# Designing a minibinder for a DUF2573 protein

Our target is a DUF2573 domain-containing protein from Bacillaceae.

Target sequence: MEQTTFVKQLEALLEKYAELLVGQSDEETTEKVKMYALYTHIAKTMPALAQHWNALYPDAKNEMKALMLEIKRLNEQKRQSGDSSR

Starting binder sequence: SNNMEKNLEEAKKVFKKVPDNKEAFILFMLLLIIVFVASLFKDLLEWAKEDGNKKEEKEAEGIIEFLAKFAEKYFKMFMKVAEKEIKRQS

Backbone model:
């Protein structure tokens, strides 16, 4: 199997994920959503790892918290507009 | 969906026996990535159902099915490589 084709498909799926999650898929927003998705997945499936990294790197923890709040805000805005959006 | 998670758990147990095999490592990492991405769309599927968004529900379901096919493919490839390596070590 061609790995370049598979990688391109994964990249396209992550852009689609950003579009479905927050209603936009520009490069900056997609990168933020990728980091959000990775962190939330680790926190759900390996909570001890997430707790350990947060204790070791408190500056990175604060930056991730700010990112998560930004993505949640964008998600809420997208969800609120979806009922009236055409 | 259950099959992806069950297969991943089995792959994790088997990978612990062959952690230094490069081909097994690459296949295991690809499987992890596929299951990870599938979990993102499973979350979106539940969200679309809560919102009554049938278009997004259908999109997420199709993407999950697509990823499940690749997860099954890479799981089988991983198990073949890992089982061969386990036999070589024994």
């Amino acid at each position: 199997m061609e790995q370049t084709t598979f990688v391109k498909q994964l990249e396209a799926l992550l852009e689609k994920y950003a579009e479905l999650l927050v209603g936009q898929s520009d490069e900056e927003t997609t990168e933020k959503v990728k980091m959000y998705a990775l962190y939330t997945h680790i926190a759900k499936t390996m909570p001890a790892l997430a707790q350990h990294w947060n204790a070791l790197y408190p500056d990175a923890k604060n930056e991730m918290k700010a990112l998560m709040l930004e993505i949640k805000r964008l998600n809420e805005q997208k969800r609120q507009s979806g009922d009236s959006s055409r | 969906s259950n099959n992806m998670e069950k297969n991943l758990e089995e792959a994790k147990k088997v990978f612990k026996k062959v952690p230094d095999n490069k081909e097994a490592f690459i296949l295991f990492m690809l499987l992890l990535i596929i299951v990870f991405v599938a979990s993102l769309f499973k979350d979106l599927l539940e969200w679309a159902k809560e919102d009554g968004n049938k278009k997004e529900e259908k999109e997420a379901e199709g993407i999950i099915e697509f990823l499940a096919k690749f997860a099954e493919k890479y799981f089988k490839m991983f198990m073949k490589v890992a089982e061969k390596e386990i036999k070589r070590q024994s």

Every structure and every effect of a mutation we discuss is a computed prediction, not a measurement.

## The second helix and its target face

We begin with W47K, and the predicted verdict is essentially unchanged binding. On the binder's second helix, W47 lies against target L21, N75 and R79. Lysine keeps only the R79 contact, and binder L30 also leaves target F6. The big aromatic ring seems dispensable, but lysine offers no advantage, so the starting design remains the parent, our best so far.

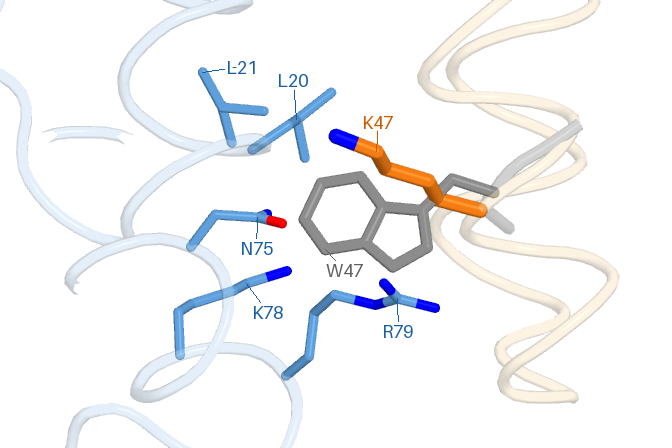
W47K near target L21, N75 and R79, with the old side chain in gray, the new one in orange and target residues in blue. These views use one predicted model apiece and draw its polar contacts as dashes; the discussion ignores those that don't recur across predictions.

Here's the takeaway for V37P: predicted binding deteriorates. Binder V37 only grazes target L10 and L14, yet with proline the model cannot place the binder reliably. Proline lacks the backbone NH that a helix needs, so the likely problem is a distorted second helix.

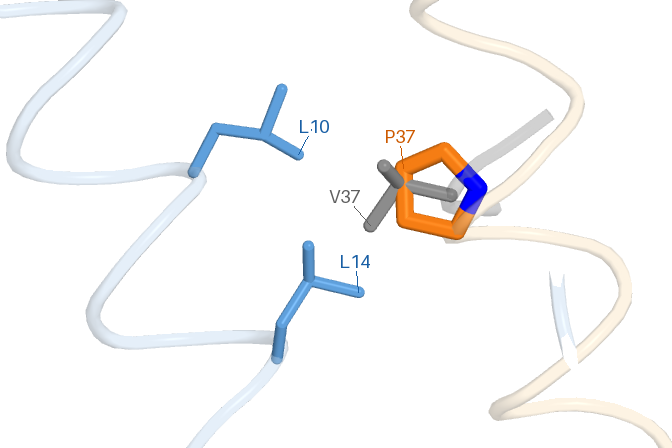
V37P beside target L10 and L14.

Should the binder carry F41M, its affinity is expected to fall. Binder F41 rests against target L13 and Y17, and methionine yields no dependable model of the complex. It is still hydrophobic, but a flexible chain may be a poor substitute for a broad, flat ring.

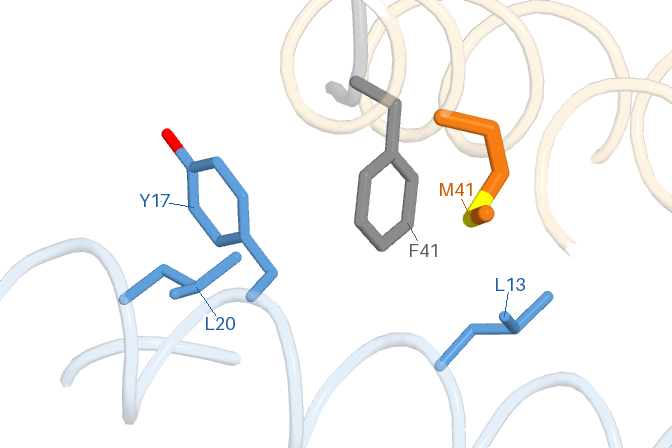
F41M with target L13, Y17 and L20.

For F41L, the computed verdict is reduced binding. Again the binding geometry is uncertain, so we have no new contacts to read. Taken with methionine, leucine suggests that the surface around target L13 and Y17 asks for phenylalanine's size and shape as well as its greasiness. We keep F41.

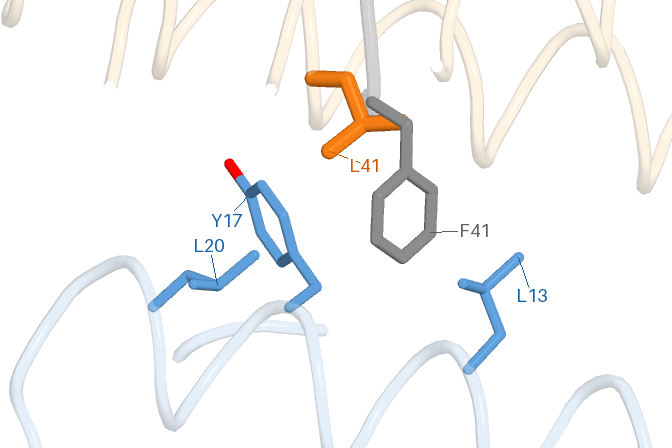
F41L with target L13, Y17 and L20.

## Around the target's N-terminus

With K73E, predicted binding holds steady. This position on the binder's third helix makes no consistent contact with the target as either lysine or glutamate, which probably explains why reversing its charge matters so little. The parent stays.

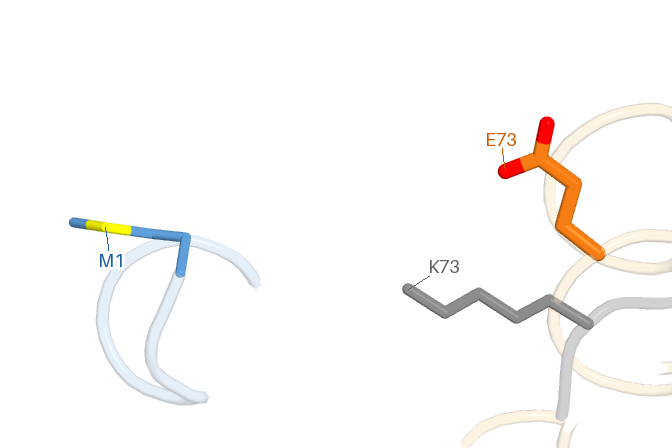
K73E and target M1.

Give the binder L30K, and its modelled affinity rises. L30, on the second helix, sits against target F6. Lysine preserves that contact and adds a hydrogen bond to target Q3, plausibly because it combines a hydrocarbon stem with a polar tip. Elsewhere, binder I33 meets target F6, binder I63 meets target K16 and binder F70 meets target Q9, while binder F36 leaves target L38. The benefit may be spread across these adjustments, and this design becomes the parent.

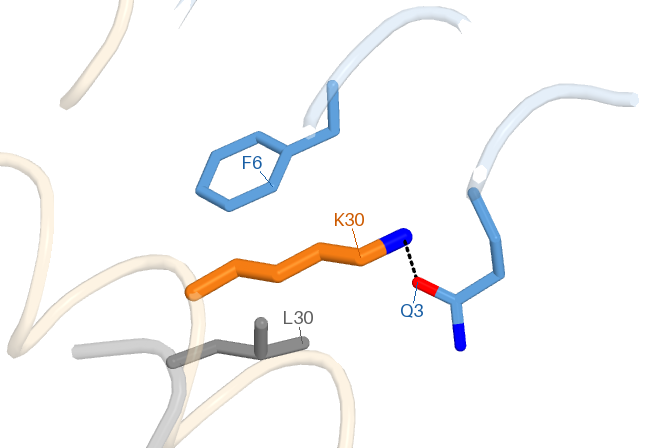
L30K with target Q3 and F6.

## The charged end and the hydrophobic middle

The predicted verdict on E56D/K73F is improved binding. On the third helix, the shorter D56 does what E56 did, touching target L20 and forming a salt bridge with target K78. Binder F73, like the lysine before it, has no lasting target contact. A new salt bridge appears between binder E50 and target R79, which may help, but we can't credit either mutation alone. Both join L30K in the parent.

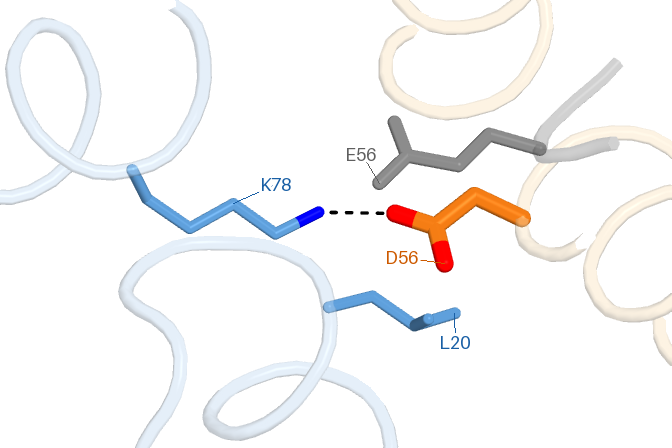
E56D with target L20 and K78.

Here's the takeaway for L40F: computed binding deteriorates sharply. Binder L40 fits against target Y17 and A37, and phenylalanine keeps both while reaching target L14 too. But binder F36 loses target A37, and binder F41 loses target K16. The larger ring may be crowding its neighbors on the second helix, so an added contact need not mean a better fit.

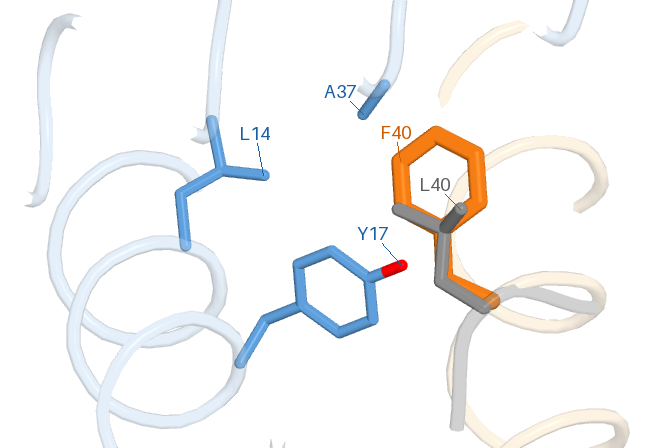
L40F among target L14, Y17 and A37.

Should the binder carry Y74F, its affinity is predicted to fall steeply. We have removed just a hydroxyl from the third helix, and either ring lies against target F6. Far away, the salt bridge from binder E50 to target R79 disappears. The local contacts don't explain so large a loss, and we keep the tyrosine.

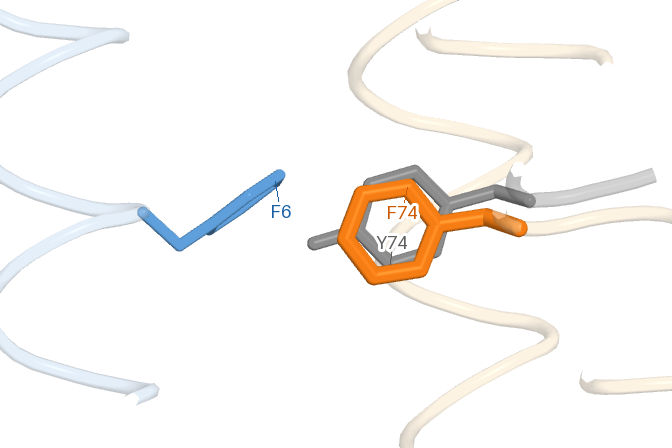
Y74F beside target F6.

The modelled verdict on D51K is greatly reduced binding. On the second helix, D51 forms a salt bridge with target R79, although it also sits close to the negative target D83. Lysine turns that attraction to R79 into a likely repulsion. Binder E50 loses R79 as well, and binder D56 leaves target L20. A salt bridge gained between binder D43 and target K44 apparently cannot compensate.

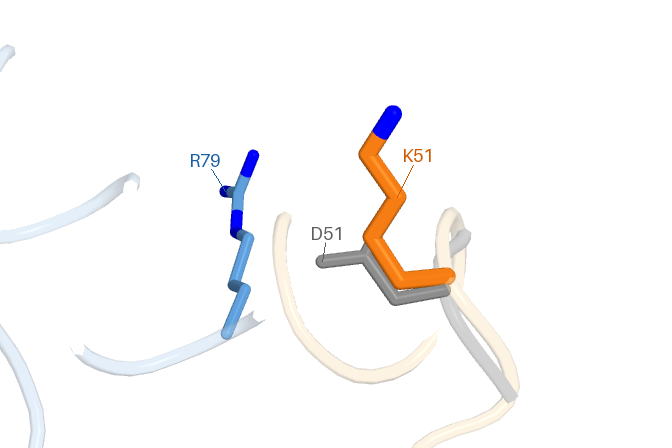
D51K near target R79, with the old binder superimposed on the new pose.

With F36N/L44F, predicted binding deteriorates badly. In the parent's second helix, F36 contacts target A37 and H41, while L44 nestles against target Y17, L20 and L21. The double mutant has no trustworthy bound arrangement. Asparagine gives up hydrophobic surface and phenylalanine adds bulk, so either could be responsible, or both.

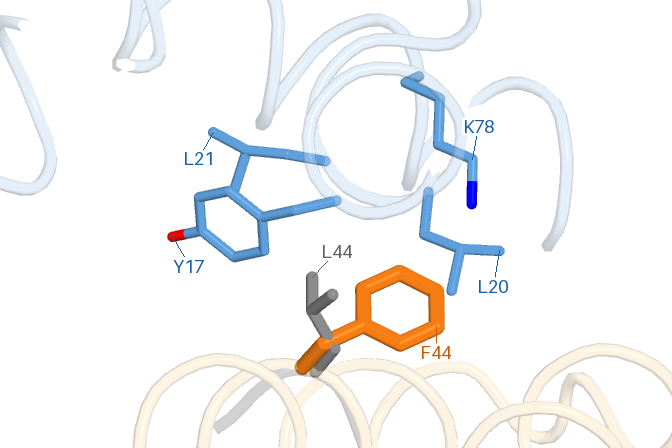
L44F with target Y17, L20 and L21, the variant superimposed on the earlier design's pose.

Put D51E into the binder, and its expected affinity drops a long way. Glutamate keeps the negative charge and still touches target R79, but the salt bridge is gone. Binder E50 loses its bridge to R79 too, and binder D56 leaves target L20, although binder W47 gains target N75. Charge alone seems insufficient: one extra methylene may put the carboxylate in the wrong place.

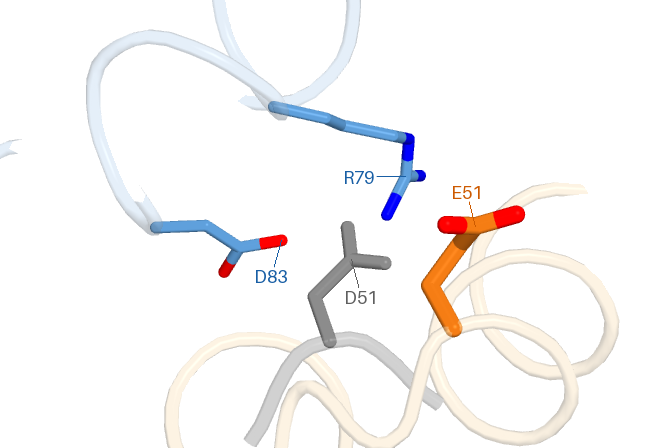
D51E with target R79 and D83.

## Along the target's N-terminal helix

The computed verdict on K30E/I63N is much weaker binding. Binder E30 still touches target F6 and makes a hydrogen bond to target Q3, a bond K30 no longer shows in the current parent. On the third helix, I63 lay against target K16, whereas N63 contacts target L13, and binder E59 shifts its packing from target K16 to L20. A polar amide against leucine could be costly, but we can't separate that from the charge reversal.

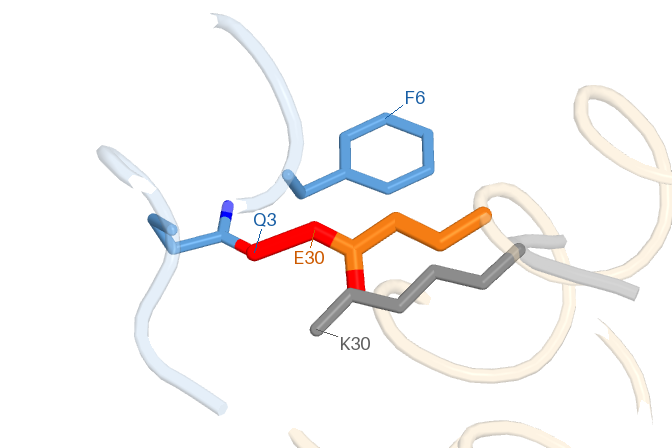
K30E with target Q3 and F6.

Here's the takeaway for F41D: predicted binding suffers severely. In this parent, F41 spans target L13, K16, Y17 and L20, and with aspartate the model finds no convincing way to dock. A small, charged side chain would leave this largely hydrophobic patch poorly covered. As with methionine and leucine, the ring seems to be missed.

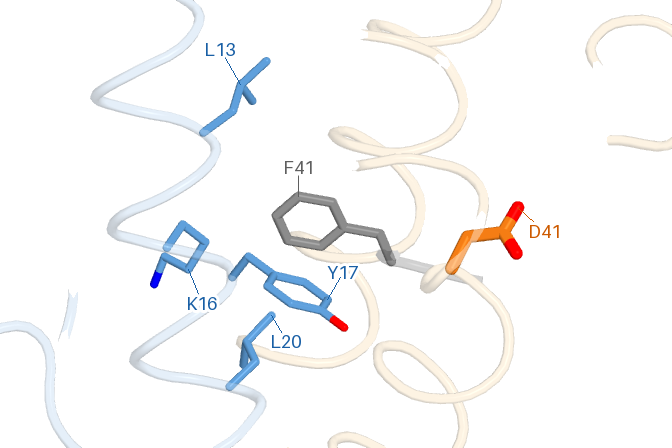
F41D among target L13, K16, Y17 and L20.

## Around target R79

Should the binder carry D51T, its modelled affinity falls heavily. Neutral threonine trades the salt bridge to target R79 for a hydrogen bond involving the backbone, and binder E50 again loses its own bridge. Lysine, glutamate and threonine all give up the ion pair at position 51, which suggests that both aspartate's charge and its short reach matter.

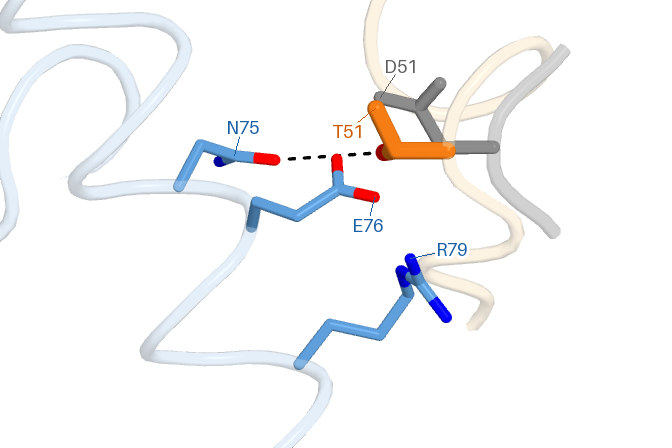
D51T with target N75, E76 and R79, the old binder superimposed on the new pose.

The predicted verdict on W47R is little change in binding. Binder W47 now lies against target L21 and R79. Arginine gives up that packing and puts a positive charge near R79, and the bridge from binder E50 disappears. The contacts don't explain why this is tolerated, but they warn us against blaming the earlier losses on the E50 bridge alone. The parent stays.

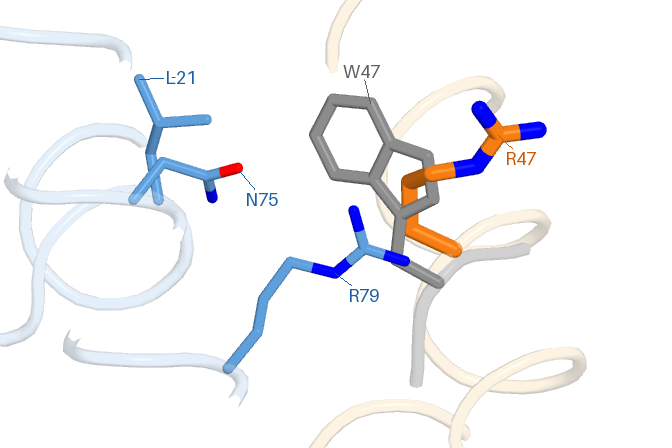
W47R with target L21, N75 and R79.

With W47Q, computed binding improves. Glutamine gives up tryptophan's contact with target L21 but stays against target R79 and forms a hydrogen bond to target N75. Binder D56, meanwhile, leaves target L20. A neutral amide may suit this polar spot because it can partner N75, which neither lysine nor arginine does, without bringing positive charge to R79. We carry W47Q forward.

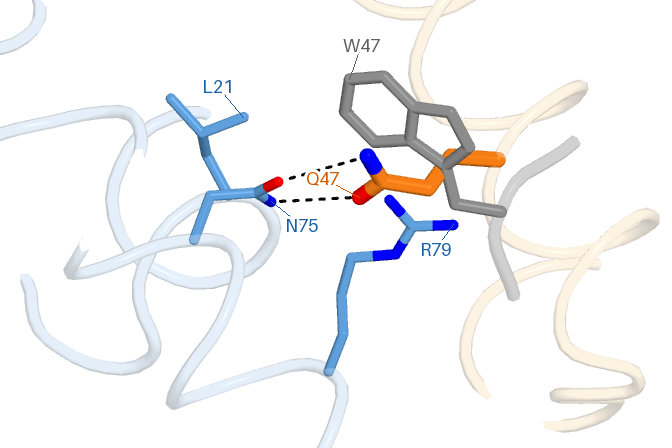
W47Q with target L21, N75 and R79.

## The third helix near target F6

Should the binder carry F70H, its affinity is predicted to stay about level. Binder F70 covers target F6, Q9 and L13, while the smaller, more polar histidine only brushes Q9. Binder D56 regains target L20. The lost packing costs surprisingly little, perhaps because other binder residues also cover F6 and L13. With no clear gain, we keep F70.

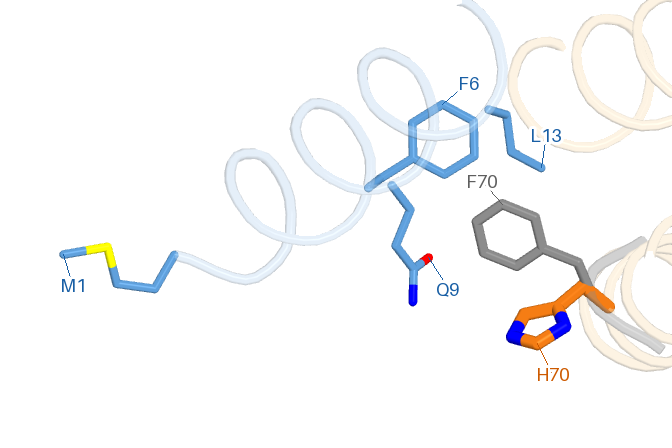
F70H with target M1, F6, Q9 and L13.

## What this target wants

Our best design carries L30K, W47Q, E56D and K73F. It is predicted to bind far better than the starting design, and its interface is modelled with confidence.

Final binder sequence: SNNMEKNLEEAKKVFKKVPDNKEAFILFMKLLIIVFVASLFKDLLEQAKEDGNKKDEKEAEGIIEFLAKFAEFYFKMFMKVAEKEIKRQS

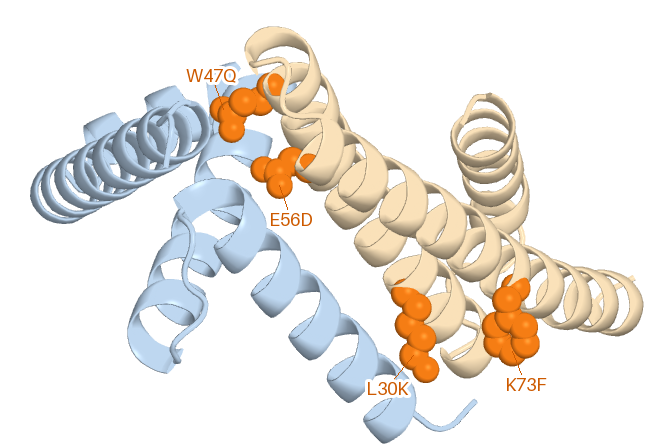
The final complex, with the target in pale blue, the binder in pale orange and side chains that differ from the start as orange spheres.

The predictions favor a closely fitted hydrophobic middle. Binder F41 covers target L13, K16, Y17 and L20, and binder L40 fits against target Y17 and A37. Binder F36, L44 and I63 extend that surface and are best retained, although each was changed only as part of a pair. Around target F6, the models favor lysine over leucine at binder position 30 and tyrosine over phenylalanine at 74, while 70 tolerates histidine.

At the polar end, they favor aspartate at binder position 51 for target R79 and a neutral amide at 47 for target N75. Binder D43, E50, D56 and E59 add salt bridges to target K44, R79, K78 and K16, respectively, though their individual worth is untested.

What the predictions tell us to avoid is proline at binder position 37, extra bulk at 40, aliphatic or acidic replacements for the ring at 41, and a longer, neutral or positive side chain in place of D51.